A binder to this carboxypeptidase-like regulatory domain-containing protein faced a mixed surface: nonpolar side chains on β-strands, which favor burial, lay among polar and acidic groups, which need water or a partner. All structures and binding effects described here were computed, not measured.

Target: MNKYPLVLEFVGRTDAGNDYLADVPVTISDSHGKDLLSTKSDGPFMLVSLPHGRYVVTATYNGNTRHREVNITGTMHAHEIFAWPM

Starting antibody Fv: VH: QVQLQQSGPGLVKPSQTLSLTCGISGDSASLYLYFWNWLRQSPSRGLEWLGRTFVYNGIYNDYAVSMKSRITINPDTSRNQFSLQLNSVTPEDTAVYYCARYPSVVTIFGTIVSVVWGRGTLVTVSS VL: QSVLTQPPSASGTPGQRVTISCSGSSSNIGRYKVNWYQQVPGKPPKLLIYYNNNRPSGVSDRFSGSKSGTSASLAISGLQSEDEADYYCEALDGSLRSPVFGGGTKLTVL

A model of the two together, with the target as the first chain:
């Protein structure tokens, strides 16, 4: 397991501020487009351990899909926030 | 197997600062992988989450709204430990204090669910 | 004043089935998974049920959990004297951005 996990955060933007989301479908693909995992978030945070490399993280909420390119290294922490209007 | 060992004084005078430390040991234990929490428990209020620290590309702390003005949680990655400081204590802060590691981690091989609690430290706030 | 509401006590006789309720709102149980903890006096809480209805290794299948709407329930079948303990529900709350707990239920085995 890598020392520096990828942190994914899922929020809905509201008039009163950010609201945390759950059951967000997430797909992580490698640099060649191969799907490595597909799951749903259990809550607003998902900690993911990935080997060193480049990945695309895809998350969908209410039919709105967002992508994040991430580079997992042994020297960097990564925190990717997925936000949707509500 | 990860183990949490708490240390700190069991008696604190009102208006002073409560300070506790939680050390992490066992296997390849590291602060970077998980969320590290402080909680407390008293007969009148039950279990309360106080806050957590998370270290990855920075230090990310979250505190319970009721505690924000008085609480500090500090990770120490070089000593593999994290601390709690609660300022301006009153007798209402008397409780058993716990450190705990959770939540789960997703890997390409599946989800690891790991919830580990320290044994607790009774802290009494009294003159 | 816990955010999640549990009955303060519950009781049953050996062999019976007992349920413990946990009531929340759309900002917590309505959105997030529910965990349950068992606490024997003098010891820290122990994870009993995670993500609504899963048992960790070593937890008896007499324990089960469920969730419906903004409420959750812990069921204990075949009640035994060793089940005498305090039980707490827990879930994330999206508005508070933090875990919240029930007030606990003291289970007595008569």
């Amino acid at each position: 397991m890598n020392k520096y996990p990828l942190v994914l955060e899922f929020v809905g933007r509201t008039d009163a501020g950010n609201d945390y989301l759950a059951d967000v479908p997430v797909t992580i693909s490698d640099s060649h487009g191969k799907d490595l995992l597909s799951t749903k978030s259990d809550g607003p945070f998902m900690l993911v351990s990935l080997p060193h490399g480049r990945y695309v993280v895809t998350a969908t909420y209410n039919g709105n899909t967002r992508h994040r390119e991430v580079n997992i290294t042994g020297t960097m922490h990564a925190h990717e926030i997925f936000a949707w209007p509500m | 197997q990860v183990q949490l060992q708490q240390s700190g004084p069991g008696l604190v005078k009102p208006s002073q600062t409560l300070s506790l430390t939680c050390g992490i040991s066992g296997d390849s234990a590291s602060l970077y992988l998980y969320f590290w929490n402080w909680l407390r428990q008293s007969p009148s209020r039950g279990l309360e989450w106080l806050g957590r620290t998370f270290v990855y590309n920075g230090i990310y702390n979250d505190y319970a709204v009721s505690m924000k003005s008085r609480i500090t949680i500090n990770p120490d990655t070089s000593r593999n430990q994290f601390s709690l400081q609660l300022n301006s204590v009153t007798p209402e802060d008397t409780a058993v204090y716990y450190c705990a590691r959770y939540p789960s981690v997703v890997t390409i091989f599946g989800t690891i669910v790991s919830v580990v609690w320290g044994r607790g430290t009774l802290v009494t706030v009294s003159s | 004043q816990s955010v999640l509401t549990q009955p303060p006590s519950a009781s049953g006789t050996p062999g019976q089935r007992v349920t413990i309720s946990c009531s929340g709102s759309s900002s917590n149980i309505g959105r997030y998974k529910v965990n349950w903890y068992q606490q024997v006096p003098g010891k820290p809480p122990k994870l009993l049920i995670y993500y609504n209805n899963n048992r960790p290794s070593g937890v008896s299948d007499r324990f089960s959990g469920s969730k419906s709407g903004t409420s959750a329930s812990l069921a204990i079948s075949g009640l035994q004297s060793e089940d005498e303990a305090d039980y707490y529900c827990e879930a994330l709350d999206g508005s508070l951005r933090s875990p919240v707990f029930g007030g606990g239920t003291k289970l007595t085995v008569l």

Numbering is sequential along each chain. Antibody residues are marked HC (heavy chain) or LC (light chain), and unmarked residues belong to the target.

## Design 1

HC Ser30→Thr + HC Leu33→Gly + HC Gly58→Pro altered CDR-H1 and CDR-H2 of the starting antibody, whose position on the target was uncertain. The changes yielded a binder predicted to be about equivalent. Its position was also unresolved, and the starting sequence was retained.

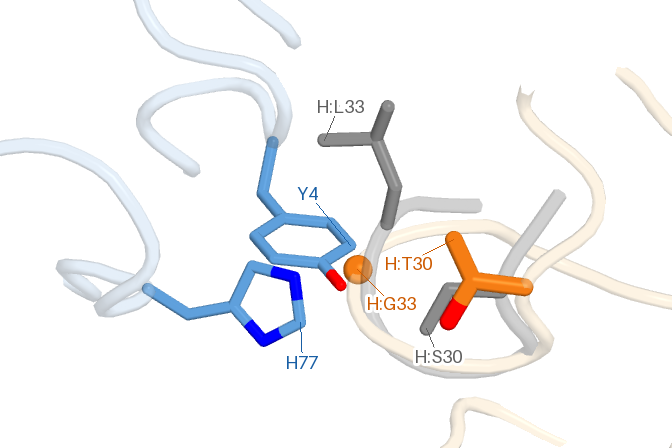
HC Leu33→Gly and HC Ser30→Thr near Tyr4 and His77, with the old binder overlaid on the new pose (old side chains gray, new orange, target blue). Dashes in these pictures mark polar contacts in a single prediction; the discussion ignores those that don't recur across predictions.

## Design 2

LC Arg31→Ile replaced a charged CDR-L1 residue that had no assignable partner. Predicted affinity was roughly maintained. No reliable binding mode emerged, and the change was dropped.

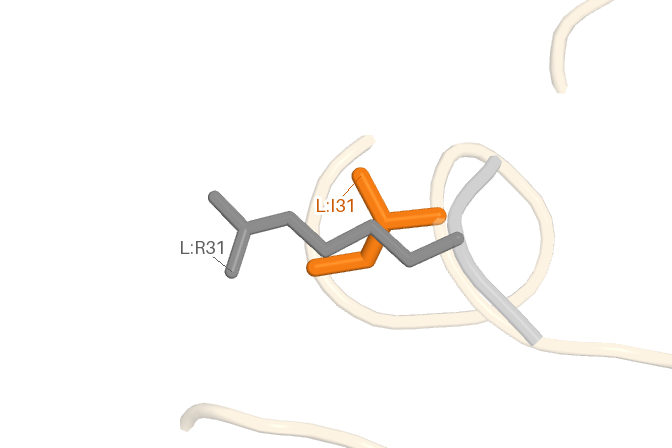
LC Arg31→Ile, with the old binder overlaid on the new pose and no target residue close enough to draw.

## Design 3

HC Phe35→Val + HC Ile108→Val + LC Tyr32→Trp resized side chains in CDR-H1, CDR-H3 and CDR-L1, none with established contacts. They left computed binding about as it was. Placement remained uncertain, and none was kept.

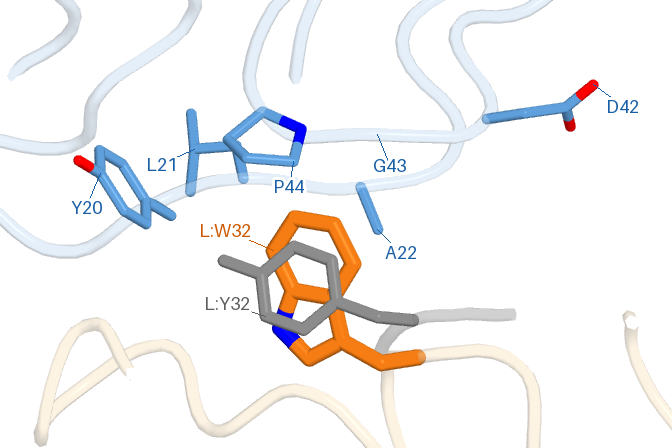
LC Tyr32→Trp with Tyr20, Ala22 and Asp42.

## Design 4

HC Tyr34→Leu + HC Thr107→Ser + HC Ile108→Arg changed CDR-H1 and CDR-H3 residues whose partners were unknown. As a result, predicted affinity was lost. Without a dependable pose, the contacts offered no explanation, and the starting sequence stood.

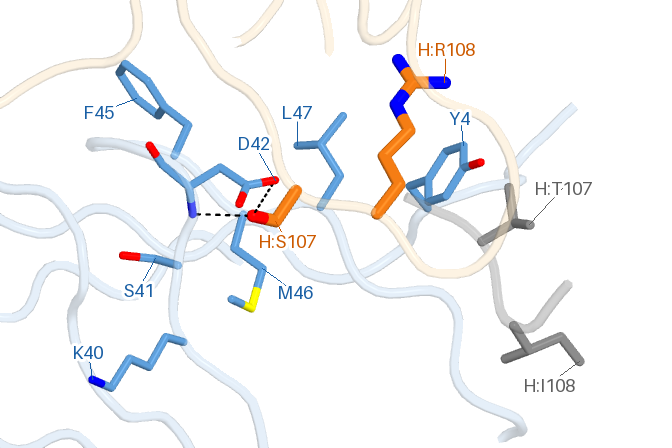
HC Thr107→Ser and HC Ile108→Arg near Asp42, Phe45 and Leu47, with the old binder overlaid on the new pose.

## Design 5

HC Phe54→Leu replaced a CDR-H2 aromatic residue with no defined contacts. It yielded a tighter predicted binder, which became the best design so far. The complex now had a credible pose, with HC Leu54 against the strand residues Val7 and Leu47. The smaller, branched side chain may have fitted this nonpolar patch more easily in that arrangement.

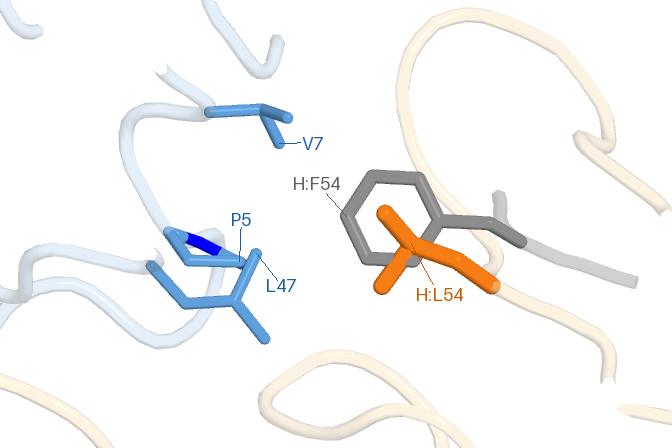
HC Phe54→Leu with Pro5, Val7 and Leu47.

## Design 6

The changes were HC Asn57→Val + HC Val106→Thr + LC Arg97→Met. HC Asn57 had made a backbone hydrogen bond with His77, and LC Arg97, in CDR-L3, had hydrogen-bonded to Tyr20 and the Asn18 backbone. HC Val106, in CDR-H3, had lain against Leu37, Met46 and Val48, pairing its backbone with those of Leu47 and Ser49.

Predicted affinity decreased sharply relative to design 5, which was retained. The pose became unreliable. A hydroxyl among nonpolar neighbors or the loss of LC Arg97's hydrogen bonds could have been costly, but neither was tested alone.

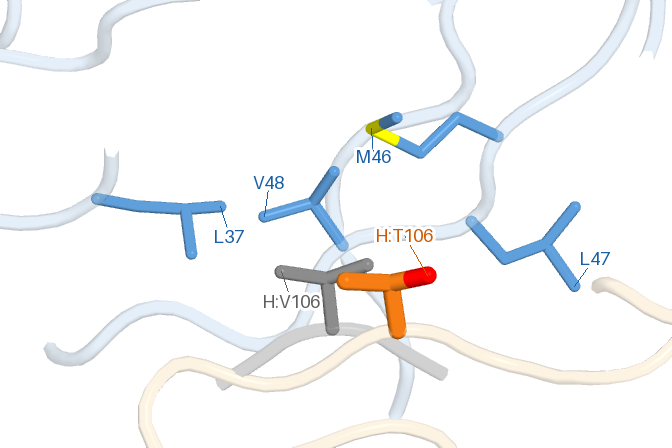
HC Val106→Thr with Leu37, Met46, Leu47 and Val48.

## Design 7

In HC Phe35→Arg + HC Tyr56→Phe + HC Pro103→Ile, the first residue had contacted Phe45 and Leu47, the second His77 and His79, and the third nothing consistently. The changes greatly strengthened modelled binding, giving the best design so far.

The pose shifted. HC Arg35 formed a salt bridge with the loop residue Asp42, HC Phe56 met Val7, Phe45 and His79, and HC Ile103 reached Met1 and Leu47. HC Leu33 gained Leu47 and His77, while HC Leu54 left Leu47. Charge pairing beside added nonpolar burial plausibly explained the gain, though the individual contributions were not separated.

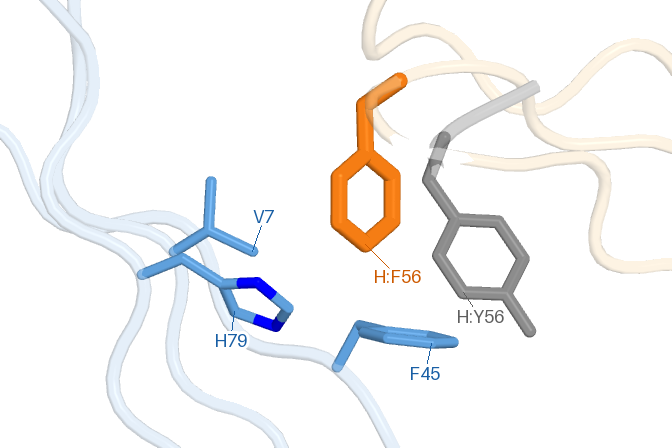
HC Tyr56→Phe with Val7, Phe45 and His79, with the old binder overlaid on the new pose.

## Design 8

HC Arg35→Leu + HC Ile103→Asp + LC Tyr32→Ser replaced the partners of Asp42, of Met1 and Leu47, and of Asp23, respectively. Predicted affinity was lost, and design 7 stood. HC Leu35 and LC Ser32 found no stable partners, while HC Asp103 hydrogen-bonded to Tyr4. That bond probably could not offset the missing salt bridge and nonpolar packing.

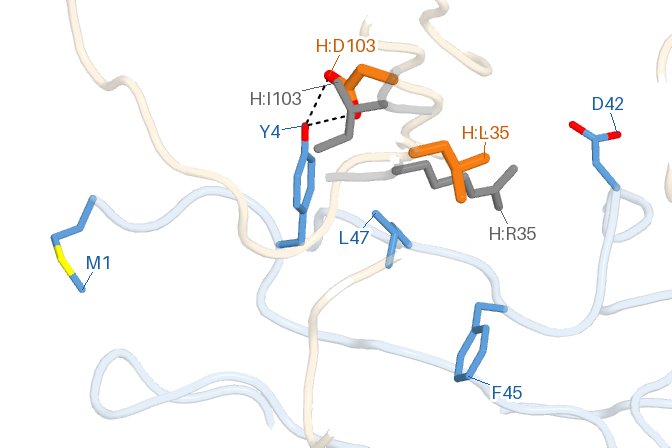
HC Ile103→Asp and HC Arg35→Leu with Tyr4, Asp42 and Leu47.

## Design 9

The changes were HC Leu54→Phe + HC Asn57→Arg + LC Tyr32→Ser. HC Leu54 had no persistent contact by this stage, HC Asn57 grazed His79, and LC Tyr32 lay against Asp23. The combination yielded a tighter predicted binder and became the best design so far.

The restored HC Phe54 took over Phe45 from HC Phe56, which gained His77, and HC Arg57 rested against His79. LC Ser32 made no lasting contact. LC Leu96 gained Asp23 and LC Arg97 gained Tyr20, while LC Arg31 lost a salt bridge to Asp23. Fuller CDR-H2 packing may have helped, and the contrast with design 5 suggested that the preferred residue at HC 54 depended on the pose.

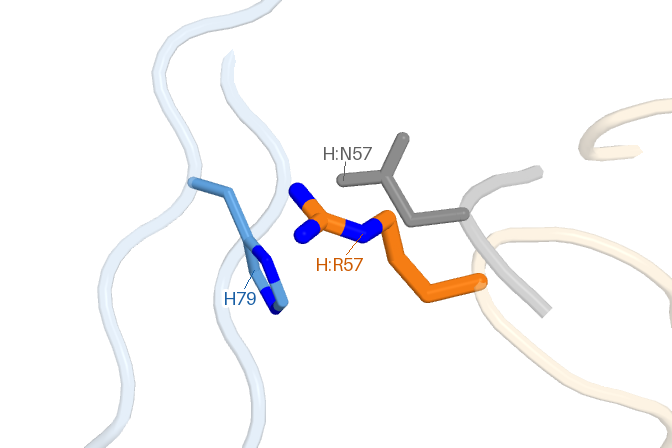
HC Asn57→Arg with His79.

## Design 10

The changes were HC Leu33→Phe + HC Phe56→Leu + HC Thr107→Ile. HC Leu33 had touched Pro5, Leu47 and His77; HC Phe56 had covered Val7, His77 and His79; and HC Thr107 had skimmed Leu37 and Ser49. Computed affinity decreased relative to design 9, which was kept.

HC Phe33 gained Tyr4 and Val7 but left Leu47, HC Leu56 exchanged both histidines for Phe45, and HC Ile107 stayed peripheral. Asp42 paired with LC Lys33 instead of HC Arg35. The reshaped nonpolar surface may have disturbed the neighboring charge pair.

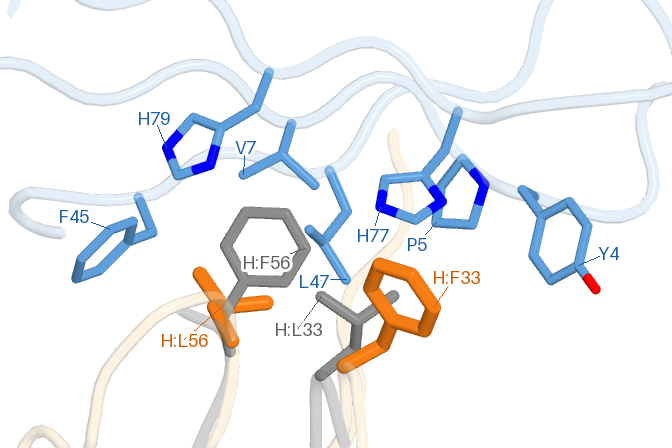
HC Leu33→Phe and HC Phe56→Leu with Val7, Leu47, His77 and His79.

## Design 11

HC Phe54→Trp + HC Phe56→Leu + LC Tyr51→Trp replaced the ring against Phe45, the ring across Val7 and the histidines, and a CDR-L2 hydrogen-bond partner of Asp42. They weakened predicted binding and were discarded.

HC Trp54 kept Phe45, but HC Leu56 again missed the histidines. LC Trp51 touched Asp42 without hydrogen bonding, and the HC Arg35 salt bridge disappeared. Leaving this carboxylate without either polar partner was a likely cost.

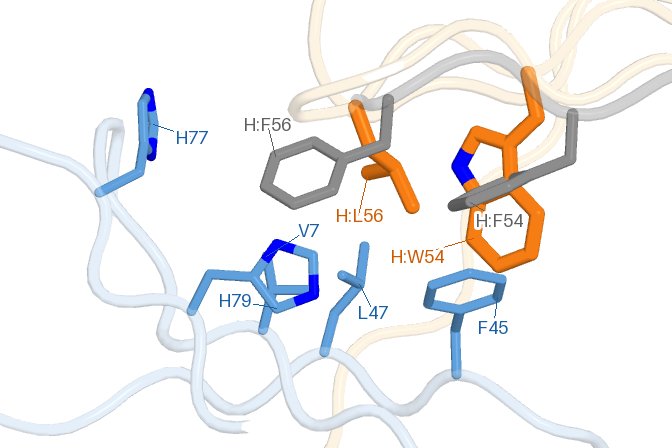
HC Phe56→Leu and HC Phe54→Trp with Val7, Phe45, His77 and His79.

## Design 12

HC Tyr60→Ser + HC Val105→Phe + LC Leu96→Tyr altered residues lying against Phe45, against Leu47 and Ser49, and against Ala22 and Asp23, respectively. Modelled affinity was lost, so design 9 remained.

HC Ser60 only brushed Tyr20 and Phe45, HC Phe105 extended to Met1 and Pro5, and LC Tyr96 disengaged. Lost aromatic cover on Phe45 or excess bulk at HC 105 could have been responsible.

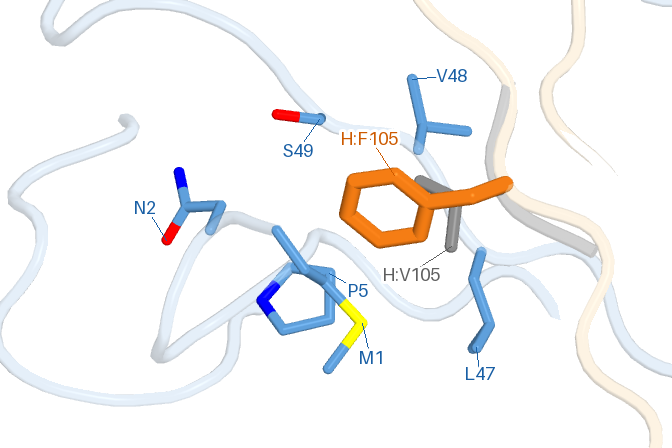
HC Val105→Phe with Met1, Pro5, Leu47 and Ser49.

## Design 13

LC Leu96→Tyr alone replaced the CDR-L3 residue touching Ala22 and Asp23. It yielded a predicted binder equivalent to design 9 and was not adopted. The tyrosine made no sustained contact, but LC Arg31 and LC Arg97 formed salt bridges with Asp23, perhaps compensating. This pointed to the HC changes as the source of the loss in design 12.

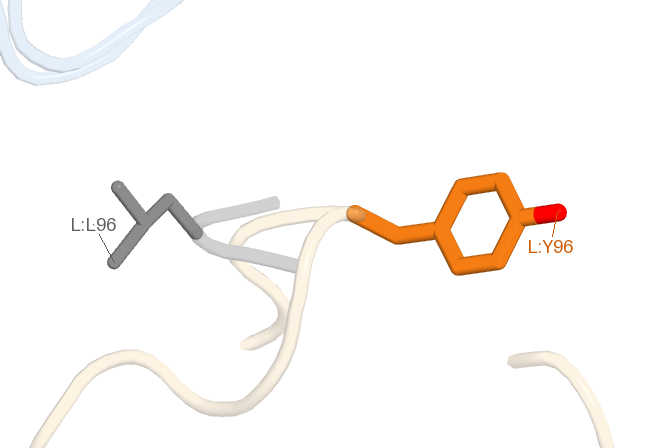
LC Leu96→Tyr, with the old binder overlaid on the new pose and no target residue close enough to draw.

## Design 14

HC Ile103→Val + HC Ser104→Ala + HC Ile108→Val trimmed CDR-H3. HC Ile103 had rested on Leu47, HC Ser104 had grazed Asp42 and Leu47, and HC Ile108 had skirted Leu36, Leu37 and Leu50. Predicted affinity was about maintained, and design 9 was kept.

All three replacements made only marginal contact. HC Arg35 gained a hydrogen bond to the Phe45 backbone, possibly balancing the looser packing on Leu47.

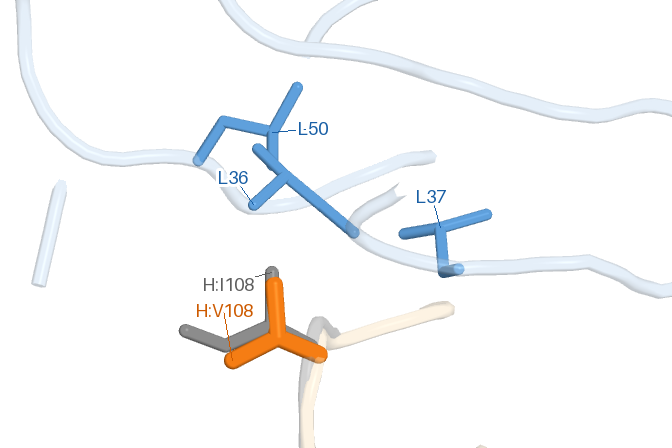
HC Ile108→Val with Leu36, Leu37 and Leu50.

## Design 15

The changes were HC Arg52→Met + HC Ser104→Val + LC Arg97→Leu. HC Arg52, in CDR-H2, had grazed Tyr20, LC Arg97 had lain against it, and HC Ser104 had sat lightly by Asp42 and Leu47. They left computed binding essentially as it was and were not carried forward.

Both arginine replacements lost contact, and HC Val104 remained marginal. HC Tyr60 picked up Tyr20 and Pro44, and LC Arg31 paired with Asp23, suggesting that this edge of the site accepted alternative partners.

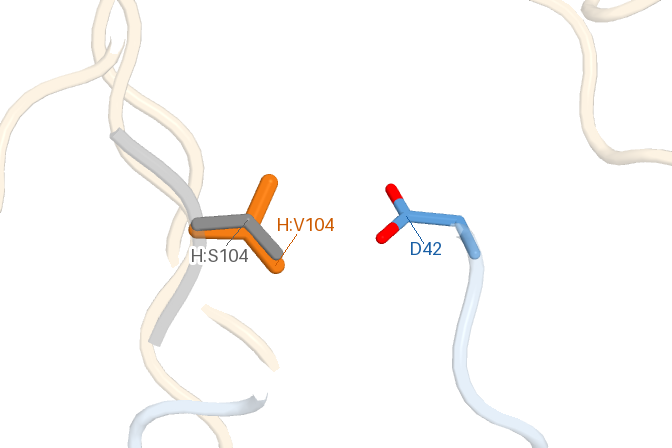
HC Ser104→Val with Asp42.

## What the predictions favored

Design 9 was the best overall, with a confidently modelled interface and far stronger predicted binding than the start. It carried HC Phe35→Arg + HC Tyr56→Phe + HC Asn57→Arg + HC Pro103→Ile + LC Tyr32→Ser.

Final sequence: VH: QVQLQQSGPGLVKPSQTLSLTCGISGDSASLYLYRWNWLRQSPSRGLEWLGRTFVFRGIYNDYAVSMKSRITINPDTSRNQFSLQLNSVTPEDTAVYYCARYISVVTIFGTIVSVVWGRGTLVTVSS VL: QSVLTQPPSASGTPGQRVTISCSGSSSNIGRSKVNWYQQVPGKPPKLLIYYNNNRPSGVSDRFSGSKSGTSASLAISGLQSEDEADYYCEALDGSLRSPVFGGGTKLTVL

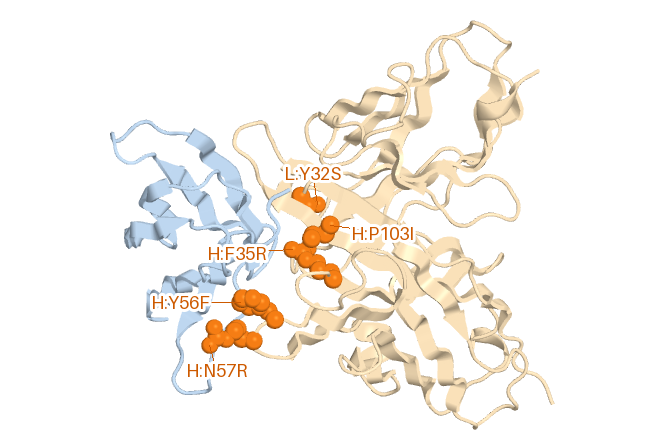
The whole complex, with the target pale blue, the binder pale orange and side chains differing from the start as orange spheres.

The predictions favored aliphatic side chains over the strand face around Leu47, supplied by HC Leu33, HC Ile103, HC Val105 and HC Val106, the last also pairing with the target backbone. They favored aromatic rings at HC 54 and HC 60 against Phe45, and at HC 56 across Val7, His77 and His79, with HC Arg57 alongside. Asp42 was best served by a cation and a hydroxyl, from HC Arg35 and LC Tyr51. HC 104, HC 108, LC 96 and LC 97 appeared more tolerant.

The changes to avoid, all inferred from combinations, were polar side chains at HC 103 or HC 106, extra bulk at HC 33 or HC 105, loss of the rings at HC 56 or HC 60, and anything that separated HC Arg35 from Asp42.